The binder, a nanobody, covered a helical surface of an anti-sigma regulatory factor from Eubacteriales, where charged side chains lay beside aliphatic and aromatic ones. All structures and binding outcomes described here were predicted by a model, and none was measured.

Target sequence: MNEDRVSLKVPAKPEYILVIRLTTSAVASRAGFGVDEIEDIKVAVAEAGIVIMNQQNGTGAIELDYEVDGEKGIWISICPSEERETDQSYTENEQAELSFYIMESLMDGIEKKEEDGTIRKLKMHKKFGG

Starting binder, the first parent sequence: ELQLVESGGGLVQAGGSLTVSCAASGFTFRIKLMGWSRQAPGKERELVAGININGRTIYADTVKGRFTISRDNAKNTLYLQMNSLKPEDTAMYYCARNISVYAPYADDGYWGQGTQVTVSG

The two are predicted to dock like this:
């Protein structure tokens, strides 16, 4: 169906990137993306997950929402599960720059919602290829 | 089937130059984000350079200004020109499809076997 929505919540630990990738693969496959597109989506979502996990310094959880539109593709949102209002702040660095380069290279749209130096939400879009 | 075969590695003196290449098989080379990574003995694999479908490149800070990534879509070949080589550039160099900063899942089948580059000082 064109209006399916899937939500996933995992600890903000790198060990759970596999769960994110497998879930992303399954959702994208059911949505009708081809093998090459699924690989691109999996990589981009993993990079987004790592950016948020690093910001959270391995604590707390992250939440993903997959929203499939049968004509326009898939939207994937990633955000910290709760506010992490400790003294931590997001710091741009070489690794984050590389992660955004990868996301932008593989997805059709990337949106970042930032508040007080902290990423509150990353939203990515992949169109059906054609 | 999809394959990535690196070649062109070897022994070179510090300050020298070397080009490594990667022959790719498959329909999707020209539309894929491609890159090079490297792994020195006892160290973790690190990204070296990437090039996307639009030809836009990115480089690790440690190689910026010395290394140049390029691709020839007609030959399905990826290149890395390495200039001003240093002993710390000694590593196995891997061609990759869909580079990743945190590539514990790079074994989605899209890494080559690597080509050794050794820089003697």
């Amino acid at each position: 169906m064109n209006e399916d929505r899937v939500s996933l919540k995992v600890p903000a630990k790198p060990e759970y990137i596999l769960v994110i990738r497998l879930t992303t693969s399954a959702v994208a496959s059911r949505a009708g993306f081809g093998v090459d597109e699924i690989e691109d989506i999996k990589v981009a979502v993993a990079e987004a997950g790592i950016v948020i996990m690093n910001q959270q310094n391995g604590t707390g959880a992250i939440e993903l929402d997959y929203e499939v539109d049968g004509e326009k593709g898939i939207w994937i949102s990633i955000c910290p599960s709760e506010e992490r209002e400790t003294d931590q702040s997001y710091t741009e660095n070489e690794q984050a720059e590389l992660s955004f380069y990868i996301m932008e290279s593989l997805m059709d749209g990337i949106e970042k919602k930032e508040e007080d130096g902290t990423i509150r939400k990353l939203k990515m879009h992949k169109k059906f290829g054609g | 089937e999809l394959q990535l075969v690196e070649s062109g590695g070897g022994l070179v003196q510090a300050g020298g130059s070397l080009t490594v290449s990667c022959a790719a098989s498959g329909f999707t080379f020209r539309i894929k984000l491609m890159g090079w990574s490297r792994q020195a003995p006892g160290k973790e694999r690190e990204l070296v350079a990437g090039i996307n479908i639009n030809g836009r490149t990115i480089y690790a800070d440690t190689v910026k200004g010395r290394f140049t990534i390029s691709r020839d879509n007609a030959k399905n070949t990826l290149y890395l020109q390495m200039n001003s080589l240093k002993p710390e550039d000694t590593a196995m160099y891997y061609c990759a499809r869909n580079i990743s900063v945190y590539a514990p899942y790079a074994d989605d089948g899209y890494w080559g076997q690597g080509t050794q580059v050794t820089v003697s000082g």

## Trial 1: L33→Y/Y105→Q

Binder L33, in CDR1, rested against target Y101, I102, S105 and L106, while binder Y105, in CDR3, met target I17, L18 and R21. With L33→Y/Y105→Q, predicted affinity fell far below that of the parent sequence. No reliable binding arrangement emerged. Tyrosine may have crowded the leucine's site, or glutamine may have been a poor replacement for an aromatic ring.

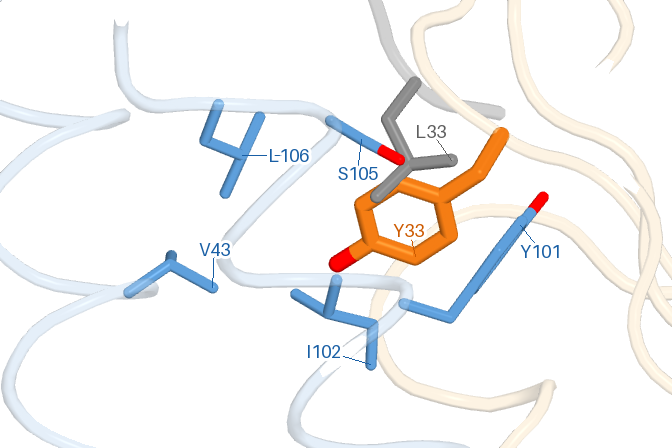
L33→Y, with the old side chain gray, the new one orange, and target V43, Y101, I102, S105 and L106 blue. Here and below, any dashes link polar atoms that lie close in one sampled model; the text counts only contacts that most of the models share.

## Trial 2: N52→Q/I99→R

Binder N52, in CDR2, hydrogen-bonded to target Y101 and S105, and binder I99, in CDR3, touched target I102. N52→Q/I99→R hurt predicted binding severely, and the variant could not be placed with confidence. A longer amide could have spoiled the hydrogen-bond geometry, and arginine would have brought charge to a nonpolar contact.

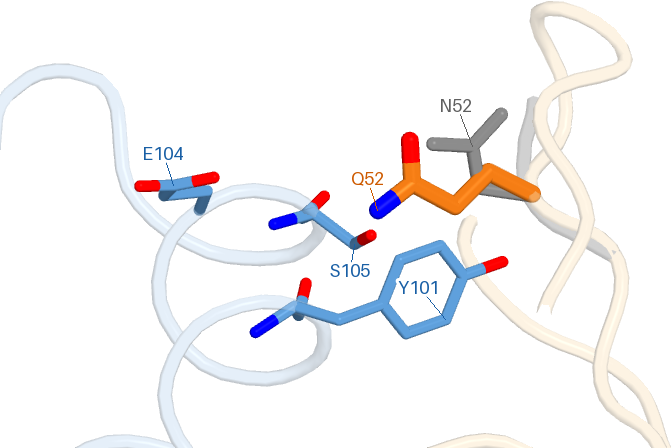
N52→Q, superimposed on the parent's pose, with target Y101, E104 and S105.

## Trial 3: R97→L/Y102→A

In CDR3, R97 formed a salt bridge with target D36, and Y102 lay against target I50. Carrying R97→L/Y102→A, the binder was expected to attach about as firmly as the parent sequence, which was retained. Leucine made no lasting contact, but alanine reached target A46 and I50, and its backbone bonded to target E47. Neither original side chain seemed essential here, although gains may have offset losses.

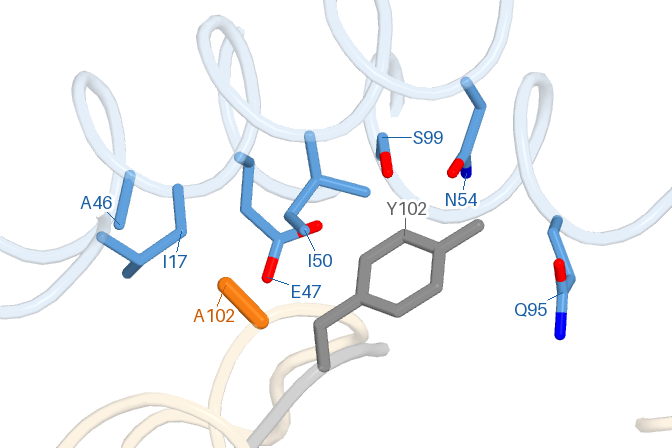
Y102→A among target residues including A46, E47 and I50.

## Trial 4: R56→K/P104→Q

Binder R56, in CDR2, touched target Y101 and paired with target E104; P104, in CDR3, had no stable partner. R56→K/P104→Q increased predicted affinity, and the variant became the parent sequence. Lysine kept the packing and backbone bond to target Y101 without the salt bridge, and glutamine stayed free. Elsewhere, binder K32 and N98 engaged target E39, while binder R97 and Y105 lost contacts. These mixed changes did not clearly explain the gain.

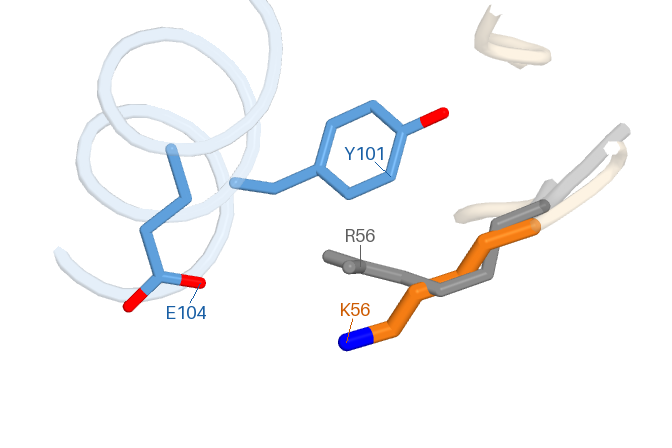
R56→K beside target Y101 and E104.

## Trial 5: G50→V/N52→Y

In CDR2, G50 and N52 both made backbone hydrogen bonds to target Y101, and N52 also bonded to target S105. G50→V/N52→Y greatly impaired modelled binding, leaving no dependable pose. Both substitutions added bulk where the binder approached the helix closely, so crowding was a plausible cause.

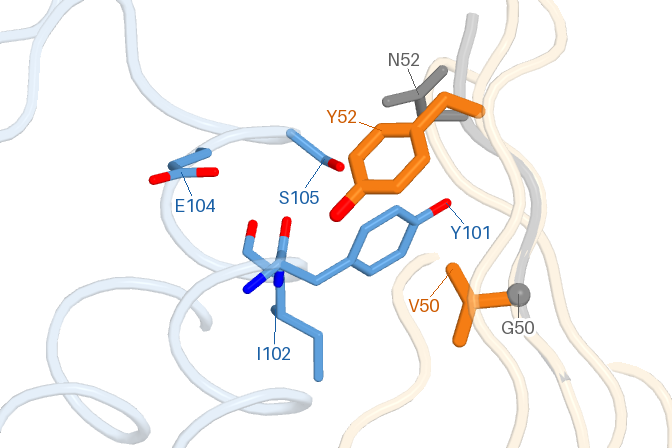
G50→V/N52→Y, superimposed on the parent's pose, with target Y101, I102, E104 and S105.

## Trial 6: I31→S/A103→P

Neither I31, in CDR1, nor A103, in CDR3, touched the target consistently. With I31→S/A103→P, the binder was predicted to attach more firmly, and both substitutions entered the parent sequence. The new residues also lacked steady partners, so contacts offered no explanation. Proline may have stiffened CDR3 in a useful shape.

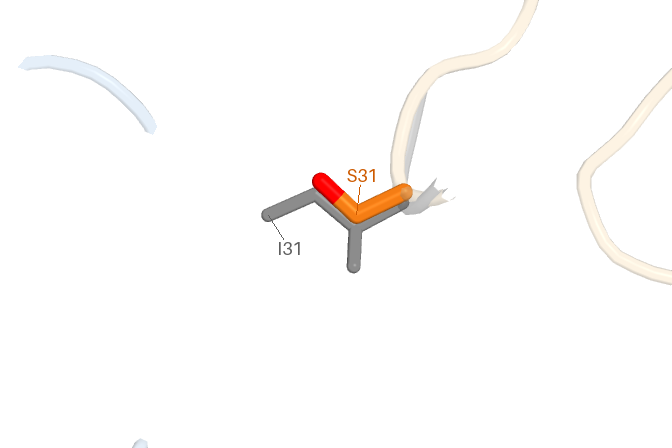
I31→S, with no target residue near enough to be drawn.

## Trial 7: I51→M/V101→N

The backbone of I51, in CDR2, bonded to target Y101. Binder V101, in CDR3, nestled against target Q95 and L98, with a backbone bond to target E47. For I51→M/V101→N, computed affinity decreased relative to the parent sequence. Both backbone bonds survived, and asparagine added hydrogen bonds to target Q95 and S99. These perhaps failed to repay the cost of stripping water from an amide, though methionine could also have contributed.

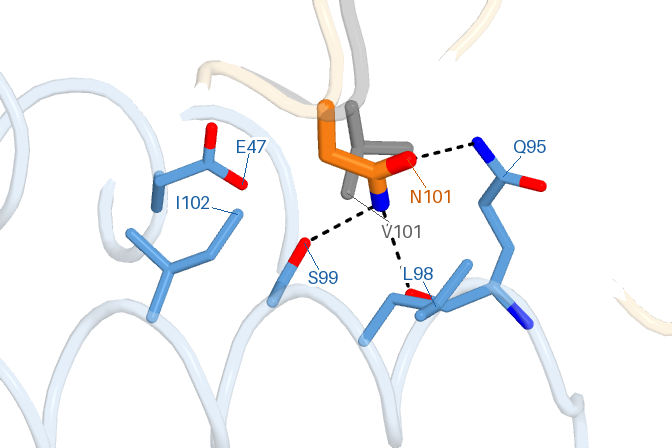
V101→N with target E47, Q95, L98, S99 and I102.

## Trial 8: V101→T/Q104→P

V101→T/Q104→P changed the same valine beside target Q95 and L98 and restored proline at a noncontacting binder position. It left predicted binding essentially unchanged and was not carried forward. Threonine preserved the valine's packing and hydrogen-bonded to target E47 and S99. Its branched, valine-like shape may have suited the site better than that of asparagine.

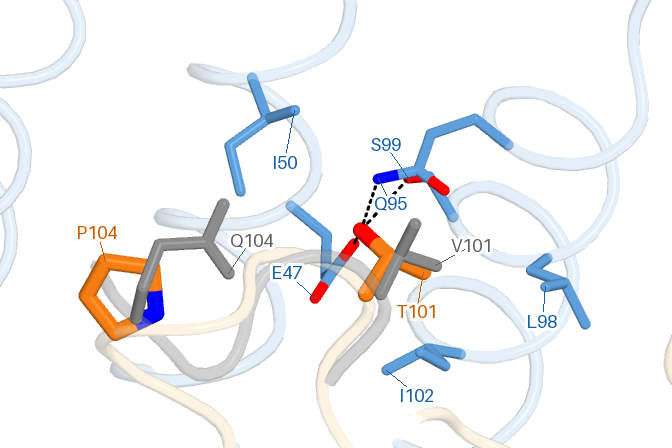
V101→T/Q104→P with target residues including E47, Q95, L98 and S99.

## Trial 9: G50→T/R97→K

Binder G50 now only grazed target Y101, while binder R97 formed salt bridges with target D36 and E39. Carrying G50→T/R97→K, the binder was expected to hold far less firmly. Lysine kept both bridges. Threonine pressed against target Y101, while binder I51 and N52 each lost a hydrogen bond and binder I99 lost contact with target I102. As in trial 5, a side chain at position 50 may have pushed the surfaces apart, although it was never tested alone.

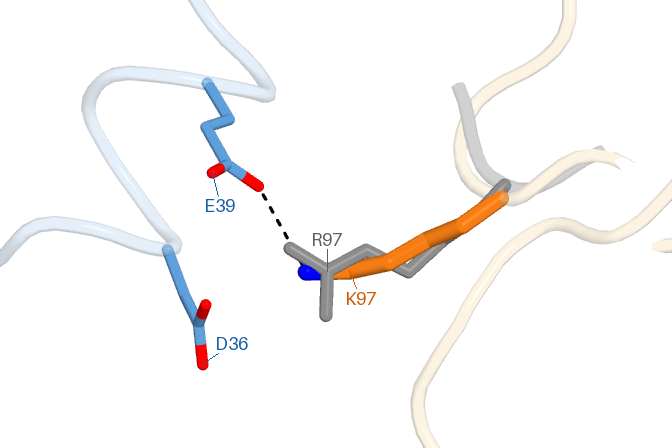
R97→K beside target D36 and E39.

## Trial 10: I58→V/N98→L

Binder I58, in CDR2, covered target L98 and Y101. Binder N98, in CDR3, bonded to target E39 and touched target V43. With I58→V/N98→L, predicted affinity dropped sharply, and no trustworthy complex was obtained. Valine may have left a gap in the packing, or leucine may have fitted badly beside the acidic residues.

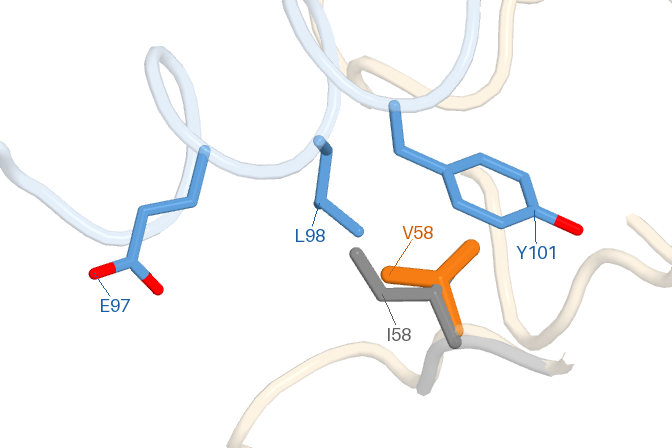
I58→V, superimposed on the parent's pose, with target E97, L98 and Y101.

## Trial 11: N98→V/D108→P

N98→V/D108→P replaced the asparagine beside target E39 and V43, together with a CDR3 aspartate that touched target R21 and paired with target K42. It made little difference to modelled binding, so the parent sequence stood. Valine only brushed target V43, and proline had no regular partner. The lost polar contacts thus appeared dispensable, suggesting that trial 10 had suffered from leucine's shape or the shortening of binder I58.

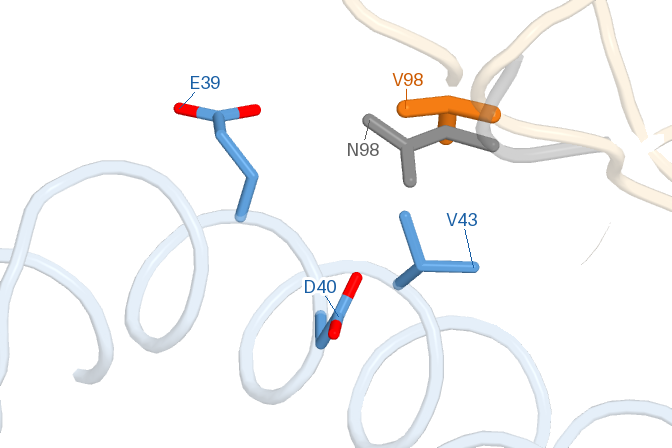
N98→V with target E39, D40 and V43.

## Trial 12: A106→L/D108→P

Binder A106, in CDR3, scarcely reached target R21, while binder D108 met target R21 and K42. Bearing A106→L/D108→P, the binder was predicted to attach more firmly, and it became the parent sequence. Leucine settled against target V43, and proline again made no steady contact. Binder R97 exchanged target E39 for D40. Since the proline had brought no net gain in trial 11, the new hydrophobic contact was the likelier cause, though it was not isolated.

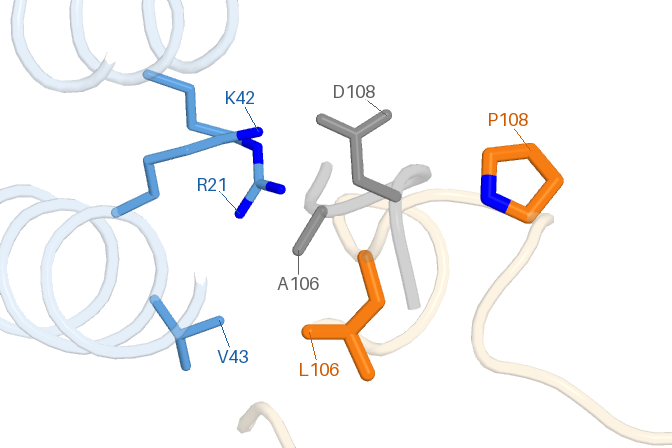
A106→L/D108→P with target R21, K42 and V43.

## Trial 13: L33→V/Y110→R

Binder L33 still spanned target Y101, I102, S105 and L106, and Y110, in CDR3, leaned on target E39. For L33→V/Y110→R, computed affinity was far lower than for the parent sequence. Valine reached only target S105, while arginine formed a salt bridge with target E39. The ion pair probably could not make up for the lost packing. Together with trial 1, this suggested a site sized for leucine.

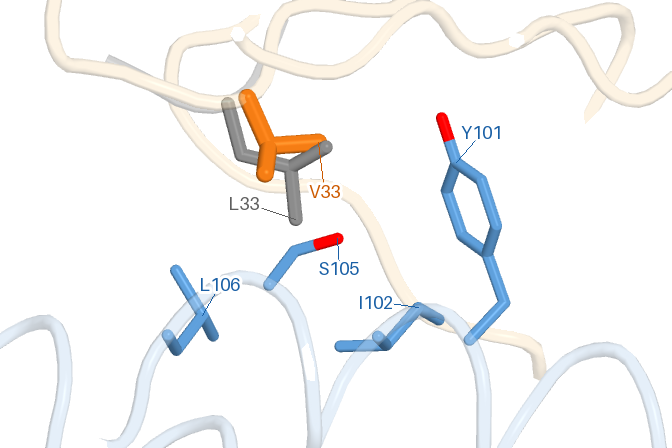
L33→V with target Y101, I102, S105 and L106.

## Trial 14: Y102→V/Y110→F

Binder Y102 and Y110 lay against target I50 and E39, respectively. Y102→V/Y110→F did not appreciably alter predicted binding and was not adopted. Both replacements kept those partners. A small nonpolar group apparently sufficed at binder position 102, as in trial 3, and the hydroxyl at 110 seemed unnecessary.

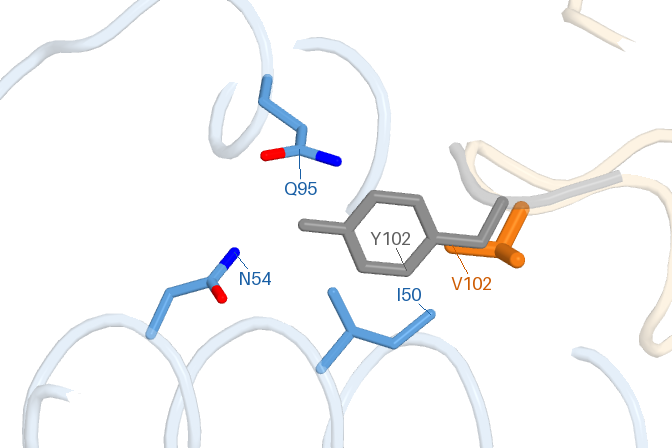
Y102→V with target I50, N54 and Q95.

## Trial 15: R97→Y/Y105→E

Binder R97 bridged to target D36 and D40, while binder Y105 touched target I17 and made a backbone bond to target R21. Carrying R97→Y/Y105→E, the binder was expected to attach much less firmly. The new tyrosine merely skimmed target D36, and glutamate found no lasting partner. Because losing the arginine had been tolerated in trial 3, removal of the ring at 105 was the stronger suspect, though the arginine may have mattered more in this parent sequence.

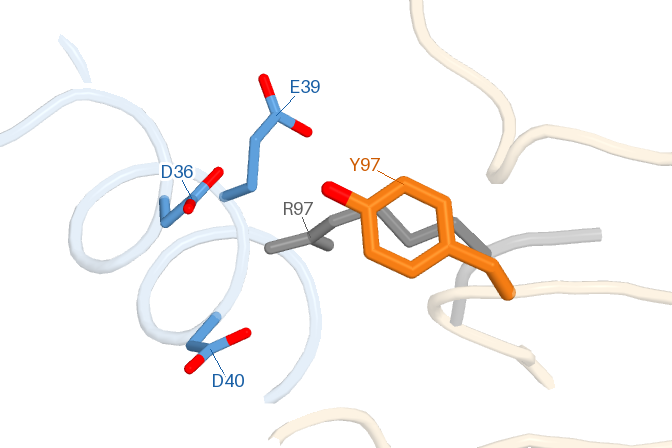
R97→Y with target D36, E39 and D40.

## The resulting interface

The best design came from trial 12. It combined R56→K/P104→Q, I31→S/A103→P and A106→L/D108→P, and was predicted to bind far better than the starting sequence, through a confidently modelled interface.

Final sequence: ELQLVESGGGLVQAGGSLTVSCAASGFTFRSKLMGWSRQAPGKERELVAGININGKTIYADTVKGRFTISRDNAKNTLYLQMNSLKPEDTAMYYCARNISVYPQYLDPGYWGQGTQVTVSG

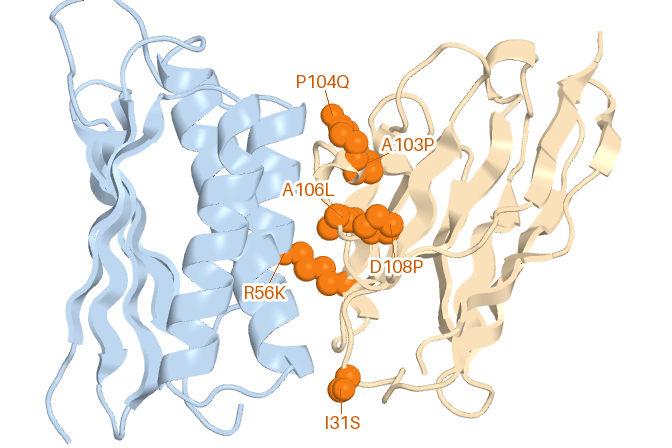
The final complex, with the target pale blue, the binder pale orange and side chains that differ from the start as orange spheres.

Because substitutions came in pairs, the preferences of single positions remained inferences. The predictions favored a close fit to the helix bearing target L98, Y101, I102 and S105. On the binder, this meant leucine at 33, isoleucines at 58 and 99, a hydrogen-bonding asparagine at 52 and glycine at 50. In CDR3 they also favored valine or threonine at 101, tyrosine at 105 against target I17, and leucine at 106 against target V43. Binder K32 and R97 complemented the acidic patch around target D36, while position 102 accepted smaller nonpolar residues and 110 accepted phenylalanine.

Salt bridges could be lost without predicted harm, and added polar contacts did not ensure a gain. The changes to avoid were those that accompanied the largest predicted losses: added bulk at binder positions 50 and 52, resizing L33, charge at 99, shortening I58 together with leucine at 98, and replacing the ring at 105 with a polar side chain.